Client: The target is a response regulator transcription factor from the Terrabacteria group.

Target sequence: MASGSLLRRDRADPCASGLPGGPRAVAPPDPVFRLGGVSEEDLTGRVLVVEDDEDIADVLRRSLRQEGHEVRSAASGEDGLRQAVEFVPDLVVLDLGLPDIDGVEVCRRLRADGDVPILILTARSDTDDRVEGLDAGADDYLVKPFERDELLARMRALLRRRPPRGTASLTVGDLVLNPGTREVTRGERVVDLTNREFELLEFLMRNERLVISRERLLEEVWGYDPTSMTNTIDVFISNLRRKLEEGGEDRILHTKRGAGYVVRV

Starting nanobody, numbered sequentially along the chain: QVQLVESGGGLVRPGGSLRLSCAASGSTSSIKAMGWYRQAPGKQRELVARILQKPLTYYADSVKGRFTISRDNAKNAVYLQMNSLKPEDTAVYYCNAIVTDYYPREYWGQGTQVTVSS

Co-folded model of the target and the binder:
């Protein structure tokens, strides 16, 4: 948990990078990723905190830097969007209550350009914003006030890197998913998925025709302990199903009431 | 893992134009961002422009409206069109790529010299 001390720098470490946050440790000399490749480096990353409340931002910066992350913060949505391109974070922690633009819109714009993990911060009373943030492409949420350990656990899950399990495409009916390229199609139509939607779909497709419970999806896709997780699965399933059917295609992601979800023809 | 090769630098008069090119090879599917930095004599290296996978771009204030970054995903290349060049743009320009799959996360080209001189 604490300092793993396995962080290594690239042999061509660009000390002249000048980028805020300094250089990152580098993996062992062999390009083969045995020994977990760079397991200590998998625990740290570049984190952008978009939060206008300086007290909250300060707590986040200190807590995350203590864990070895390279951290920047932005006090507005516009500054957050600018820094997202300048800093290129591995994870964005996004408060939806921003002073200049709607935090849900910030989330949408970040997602439109890529798949950076987004953890939204929301107040208990903002149920609509929470649902809208997840619909806009956020990967998870955290309700304020939150415990430090809960924040860190969600961040570790979001920062977890997953090598491709194989290069062979998965096919169910007209639905094709390529794990290596992360491309998804229904027939000829390209389906644009968030990172979580892709991982969720891939898992369901690898278990084609098997009904998978919500608890198992939380464990296998989010890496969460089911006893501590919120009910975010239904929103992700709803979004995924909508995207899979936007071209008028037949239902392929089915709900088995009381049991879970299944991908089948 | 990722290798970057720049081209297109040179000597140009003030007001002129140059187009820098950077070709990426290796594990290019993991590239999240490509961009250009520059380092003038006696100054620190600074980010000039960056482009993510889709239209989100960044430009330093000193080059906005004069420089345009673009990418060709089929060729795994990024370009910097530099117009209305000024003597202050004289620097070594470095291509930079940021990846997600492996450390190191940043990769650099060897640099190409741009000199703006009357």
């Amino acid at each position: 948990m604490a300092s793993g001390s396995l962080l290594r720098r690239d042999r061509a470490d660009p000390c002249a990078s000048g980028l805020p946050g300094g250089p990152r440790a580098v993996a062992p000399p062999d390009p083969v990723f045995r020994l977990g490749g760079v397991s200590e480096e998998d625990l740290t990353g570049r984190v952008l905190v978009v939060e206008d409340d300086e007290d909250i931002a300060d707590v986040l910066r200190r807590s995350l830097r203590q864990e070895g992350h390279e951290v920047r913060s932005a006090a507005s949505g516009e500054d957050g969007l600018r820094q997202a391109v300048e800093f290129v974070p591995d994870l964005v922690v996004l408060d939806l209550g921003l002073p200049d633009i709607d935090g849900v819109e910030v989330c949408r714009r970040l997602r439109a350009d890529g798949d950076v993990p987004i953890l939204i911060l929301t107040a208990r009373s903002d149920t609509d914003d929470r649902v809208e943030g997840l619909d806009a492409g956020a990967d998870d949420y955290l309700v304020k006030p939150f415990e430090r350990d809960e924040l860190l656990a969600r961040m570790r899950a979001l920062l977890r890197r997953r090598p491709p399990r194989g290069t062979a495409s998965l096919t169910v009916g007209d639905l094709v998913l390529n794990p290596g390229t992360r491309e998804v199609t229904r027939g000829e139509r390209v389906v644009d998925l968030t990172n979580r939607e892709f991982e969720l779909l891939e898992f369901l497709m690898r278990n084609e025709r098997l009904v998978i419970s919500r608890e198992r999806l939380l464990e296998e896709v989010w890496g969460y302990d089911p006893t501590s997780m919120t009910n975010t699965i239904d929103v992700f399933i709803s979004n995924l199903r909508r995207k899979l059917e936007e071209g008028g295609e037949d239902r392929i992601l089915h709900t088995k009431r009381g049991a879970g979800y299944v991908v089948r023809v | 893992q990722v290798q970057l090769v720049e081209s297109g630098g040179g000597l140009v008069r003030p007001g002129g134009s140059l187009r820098l090119s950077c070709a990426a090879s290796g594990s290019t599917s993991s590239i999240k961002a490509m961009g250009w930095y520059r380092q003038a004599p006696g100054k620190q290296r600074e980010l000039v422009a960056r482009i993510l996978q889709k239209p989100l771009t960044y430009y330093a204030d000193s080059v906005k409206g004069r420089f345009t970054i673009s990418r060709d995903n089929a060729k795994n290349a990024v370009y910097l069109q530099m117009n209305s060049l000024k003597p202050e743009d004289t620097a070594v320009y470095y291509c930079n790529a940021i990846v997600t799959d492996y450390y190191p996360r940043e990769y650099w080209g060897q640099g190409t010299q741009v000199t703006v001189s009357s």

Consultant: All structures and binding effects here come from computation, not from measurement.

Client: The first variant makes two replacements in the nanobody, L to Y at position 52 and Y to H at position 102. What happens?

Consultant: L52, in CDR2, rests against the target's V85 and D113, and Y102, in CDR3, against its F33. The pair is predicted to impair binding, with no reliable placement on the target. Tyrosine may be too bulky at 52, though either replacement could be responsible. The starting design remains our template, the best design so far.

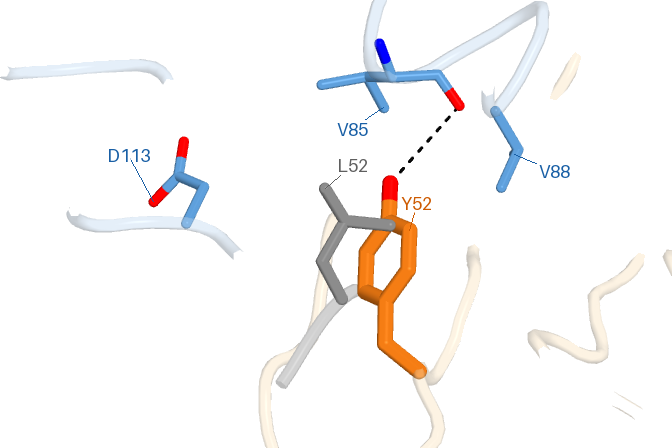
L to Y at position 52 near V85, V88 and D113, with the old side chain gray, the new one orange and target residues blue. Each close-up shows one of several predicted models, with close polar atoms joined by dashes; the text follows the consensus of the predictions, so the two can differ.

Client: What about I to K at position 98 with T to D at position 100?

Consultant: In CDR3, I98 lies against the target's V88, and T100 makes a backbone hydrogen bond to its R161. Predicted affinity is lower, and the binding mode is uncertain. Putting a charge against valine may be costly, but the two effects can't be separated.

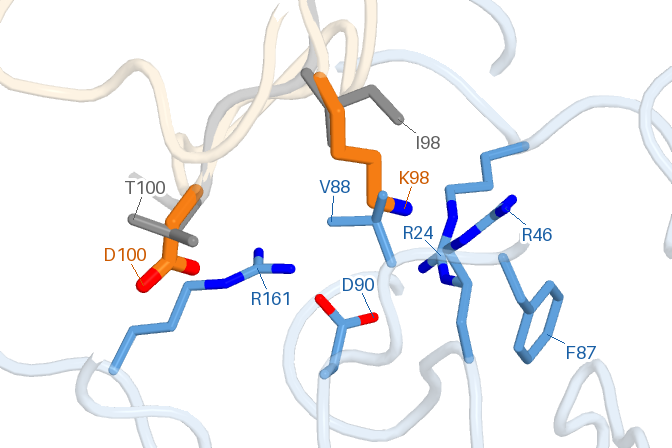
I to K at position 98 and T to D at position 100, with target R46, V88, D90 and R161.

Client: And D to I at position 101 with Y to P at position 103?

Consultant: D101 only grazes the target's R161, while Y103 hydrogen-bonds to the backbone of its T44. Predicted affinity is about the same, so the template stays. In a shifted pose, I101 meets target D90 and L159, and Y102 meets target L43. P103 has no lasting contact, and T100 loses its bond to R161. The gains and losses may cancel.

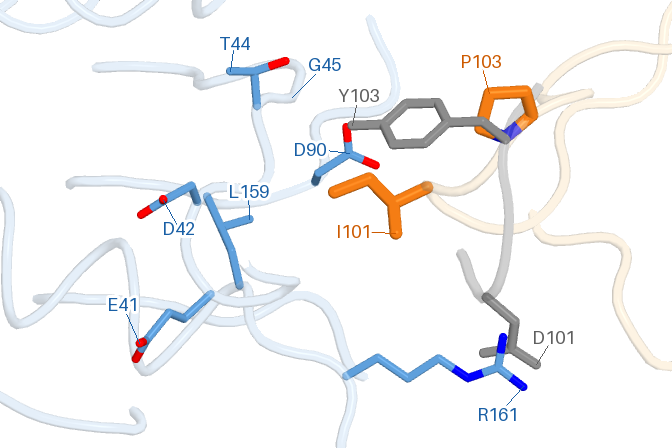
D to I at position 101 and Y to P at position 103, with target T44, D90, L159 and R161.

Client: Suppose we take T to R at position 100 and R to Y at position 105.

Consultant: T100 has that backbone bond to the target's R161. The nanobody's R105 forms a salt bridge with target D90, while lying near the similarly charged R161. This combination is predicted to impair binding and gives no dependable pose. Losing the D90 bridge is a possible cause.

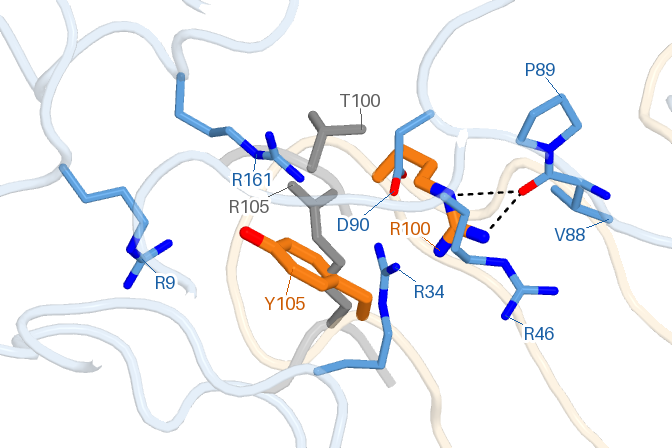
T to R at position 100 and R to Y at position 105, with target R46, D90 and R161.

Client: How does Q to K at position 53 do alone?

Consultant: Q53, in CDR2, just brushes the target's D113. The replacement leaves predicted affinity essentially unchanged and isn't kept. The nanobody adopts a different pose in which K53 finds no consistent partner, so a nearby acid doesn't guarantee a salt bridge.

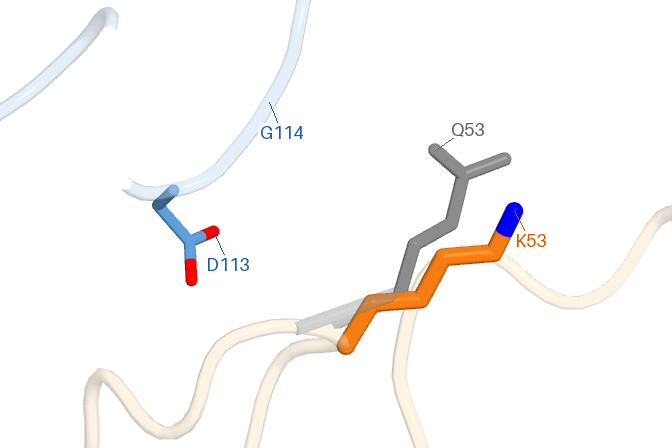
Q to K at position 53, with target D113 and G114.

Client: What of Y to R at position 58 together with R to Q at position 105?

Consultant: Y58, in CDR2, lies across R82, V85 and E86 on a target helix, and R105 pairs with target D90. Predicted affinity falls, with no trustworthy pose. Arginine may be a poor substitute for the ring, especially beside the target's positive R82, but the D90 bridge is removed at the same time.

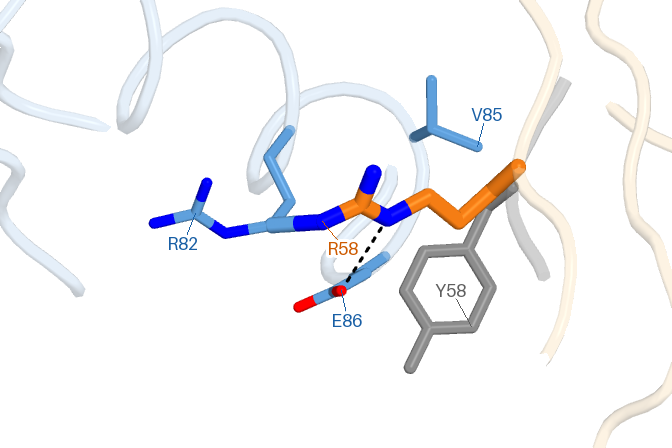
Y to R at position 58, with target R82, V85 and E86.

Client: And R to L at position 50 with Y to I at position 58?

Consultant: R50, also in CDR2, leans on the target's V85 and V88 and hydrogen-bonds to the backbone of E86, next to where Y58 sits. These replacements are predicted to impair binding, and the placement is unresolved. Leucine's side chain can't make that hydrogen bond and isoleucine lacks tyrosine's broad face, so hydrophobicity alone probably isn't enough here.

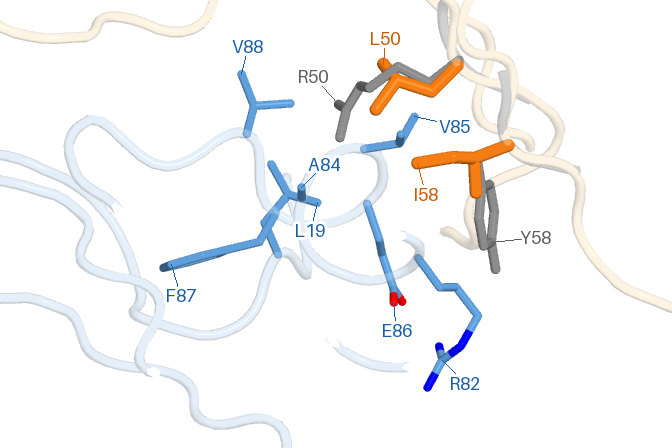
R to L at position 50 and Y to I at position 58, with target R82, V85, E86 and V88.

Client: What does L to W at position 52 do by itself?

Consultant: L52 sits against the target's V85 and D113. With tryptophan, predicted affinity is lower and no convincing pose emerges. This loss belongs to position 52 alone. Together with the tyrosine variant, it suggests there is little room for a large ring.

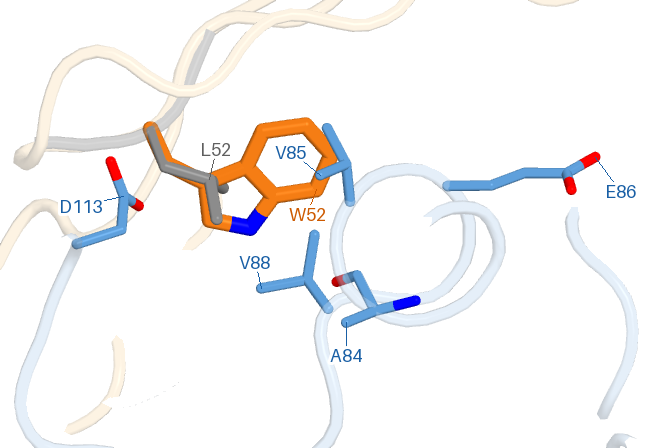
L to W at position 52, with target V85, V88 and D113.

Client: Then how about L to G at position 52 with T to R at position 100?

Consultant: L52 contacts target V85 and D113, and T100 has its backbone bond to target R161. The pair is predicted to improve binding and becomes the template. G52 hardly reaches its old neighbors, and the pose shifts. Q53 gains a backbone hydrogen bond to target D113, K54 meets target A112, and D101 now makes the backbone bond to R161. R100 forms a salt bridge with target D90, despite lying near the positive R46. Meanwhile R105 loses its bridge to D90, and E106 its bridge to R46.

Glycine may let CDR2 settle closer while R100 takes over the pairing with D90. Neither earns the credit alone, and R100 also appeared in a variant with lower predicted affinity, so its context seems to matter.

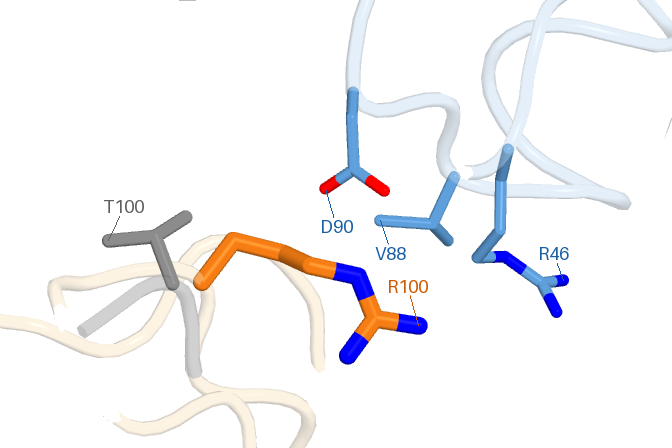
T to R at position 100, with target R46, V88 and D90.

Client: On that template, what about T to S at position 57 and Y to H at position 103?

Consultant: Both old residues make only glancing contact, T57 with the target's V85 and Y103 with its P164. Predicted affinity is lower, so neither replacement is kept. S57 still skims V85, and H103 has no regular partner. As the pose moves, K54 comes against target D113 and R100 leaves R46, but D101 loses its backbone bond to R161, which may contribute to the decline.

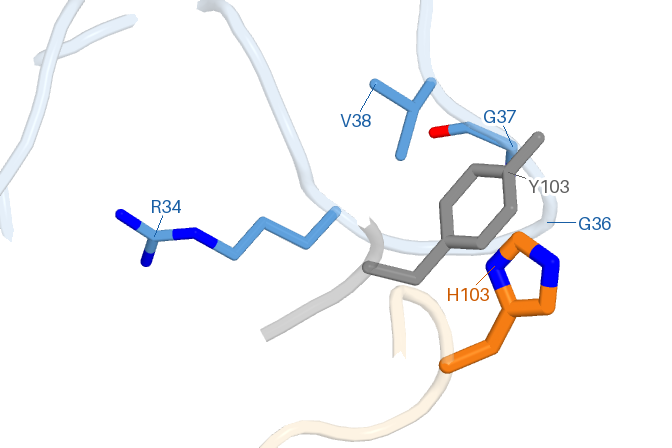
Y to H at position 103, with target R34, G36, G37 and V38.

Client: And E to G at position 106?

Consultant: In this template, E106 in CDR3 has no persistent contact with the target. The replacement is predicted to impair binding severely, leaving the pose undetermined. The contacts don't explain that. Glycine might make the loop too flexible to hold its shape.

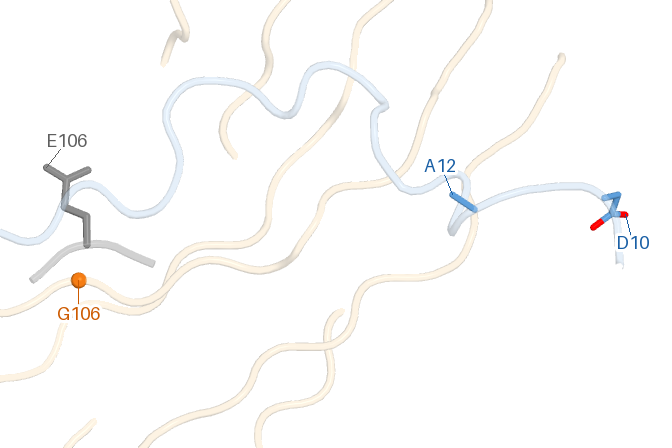
E to G at position 106, with target D10 and A12.

Client: What happens with Y to R at position 102?

Consultant: Y102 now lies along the target loop formed by R161, R162 and P163. Predicted affinity is far lower, and the nanobody can't be placed with any certainty. An aromatic ring suits proline and the flat faces of arginines, whereas another positive charge is probably repelled there.

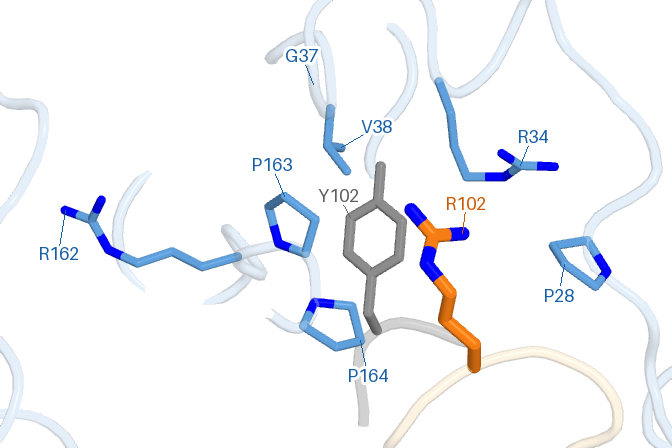
Y to R at position 102, with target R162, P163 and P164.

Client: Consider I to F at position 51 with Y to R at position 103.

Consultant: I51, in CDR2, has a marginal contact with the target's V85, as Y103 does with its P164. Together the replacements are predicted to impair binding greatly, and no credible pose results. Such light contacts don't account for the loss. Phenylalanine could distort CDR2, or arginine could be unwelcome near the target's basic loop.

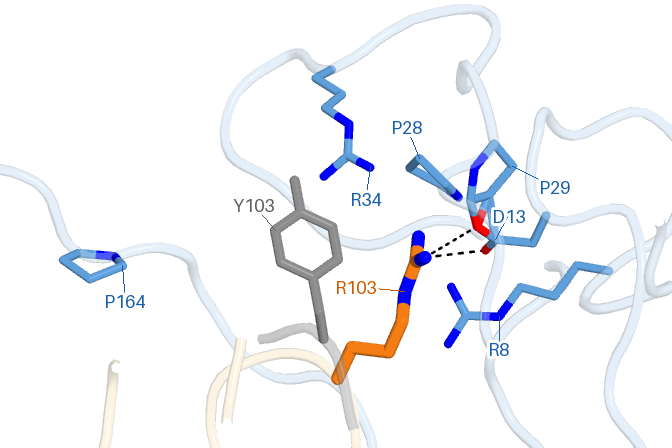
Y to R at position 103, with target P28, P29, R34 and P164.

Client: What about P to R at position 104 with R to Q at position 105?

Consultant: P104 rests on the target's R161, and R105 has no stable contact in this template. Predicted affinity is higher, and both replacements carry forward. R104 forms a salt bridge with target D90 and a hydrogen bond to the backbone of V88, and lies against R46 despite their shared charge. With the pose adjusted, R100 moves away from R46 and presses against D90. Q105 stays unengaged.

R104's contacts are the likelier explanation, although no variant isolates it. Glutamine at 105 may be tolerable here because the arginine it replaces no longer holds D90.

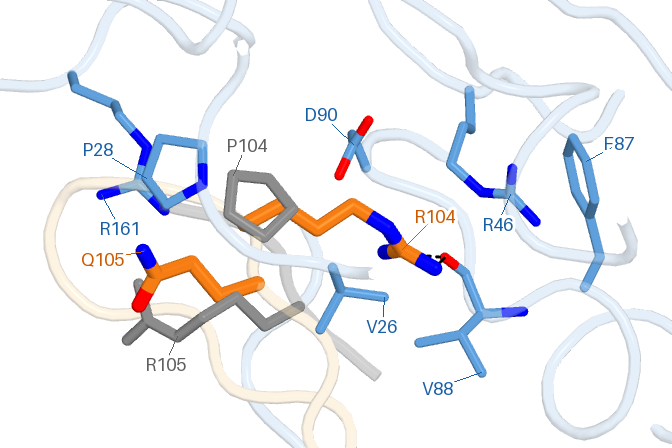
P to R at position 104 and R to Q at position 105, with target R46, V88, D90 and R161.

Client: And P to I at position 55?

Consultant: P55, in CDR2, makes only faint contact with the target's D113. This replacement is predicted to improve binding and joins the template. I55 makes a backbone hydrogen bond to D113. The pose shifts, so that Q53 meets target G114 and bonds to the backbone of D115, while K54 trades target A112 for D113. Proline has no backbone NH to donate, so the gain may owe more to removing it than to isoleucine's side chain.

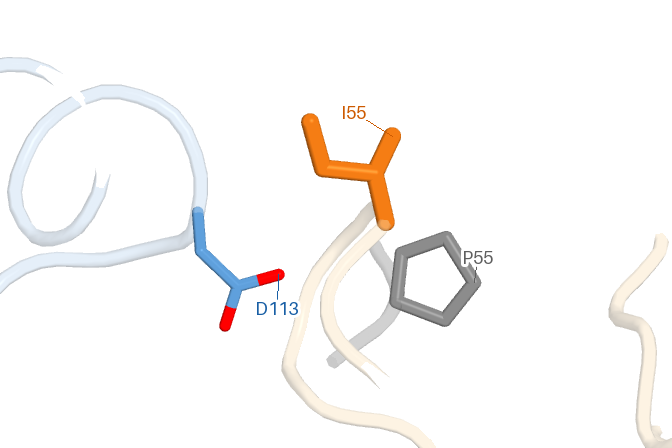
P to I at position 55, with target D113.

Client: Which design is best overall?

Consultant: That last variant, which carries G52, I55, R100, R104 and Q105. Its predicted affinity is far higher than the starting design's, and its interface is modelled with confidence.

Final sequence: QVQLVESGGGLVRPGGSLRLSCAASGSTSSIKAMGWYRQAPGKQRELVARIGQKILTYYADSVKGRFTISRDNAKNAVYLQMNSLKPEDTAVYYCNAIVRDYYRQEYWGQGTQVTVSS

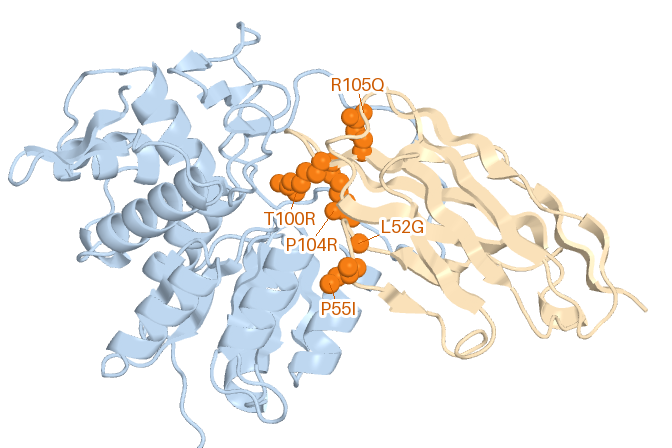
The final complex, with the target pale blue, the nanobody pale orange and the side chains that differ from the start as orange spheres.

Client: So what does this target want from a binder?

Consultant: The predictions favor covering the target's V85 and V88 with a mix of packing and hydrogen bonds. The nanobody's A33 and I98 supply nonpolar contact with V88, and L56 with V85. R50 and Y58 add hydrogen bonds to target E86, with framework L47 alongside.

Around target D113, they favor a close-fitting CDR2, with a small residue at 52, no proline at 55, and backbone hydrogen bonds from positions 53 to 56. Lysines at 32 and 54 pair with target D115 and D192.

In CDR3, they favor arginines at 100 and 104 reaching target D90, and tyrosine at 102 along the target loop from R161 to P164.

They disfavor large rings at 52, arginine at 102 and glycine at 106. Replacing R50, Y58 or I98 also looks risky, though that evidence comes only from paired replacements. Positive charge appears useful where it reaches an acidic partner, and even residues that hardly touch the target can matter to predicted binding.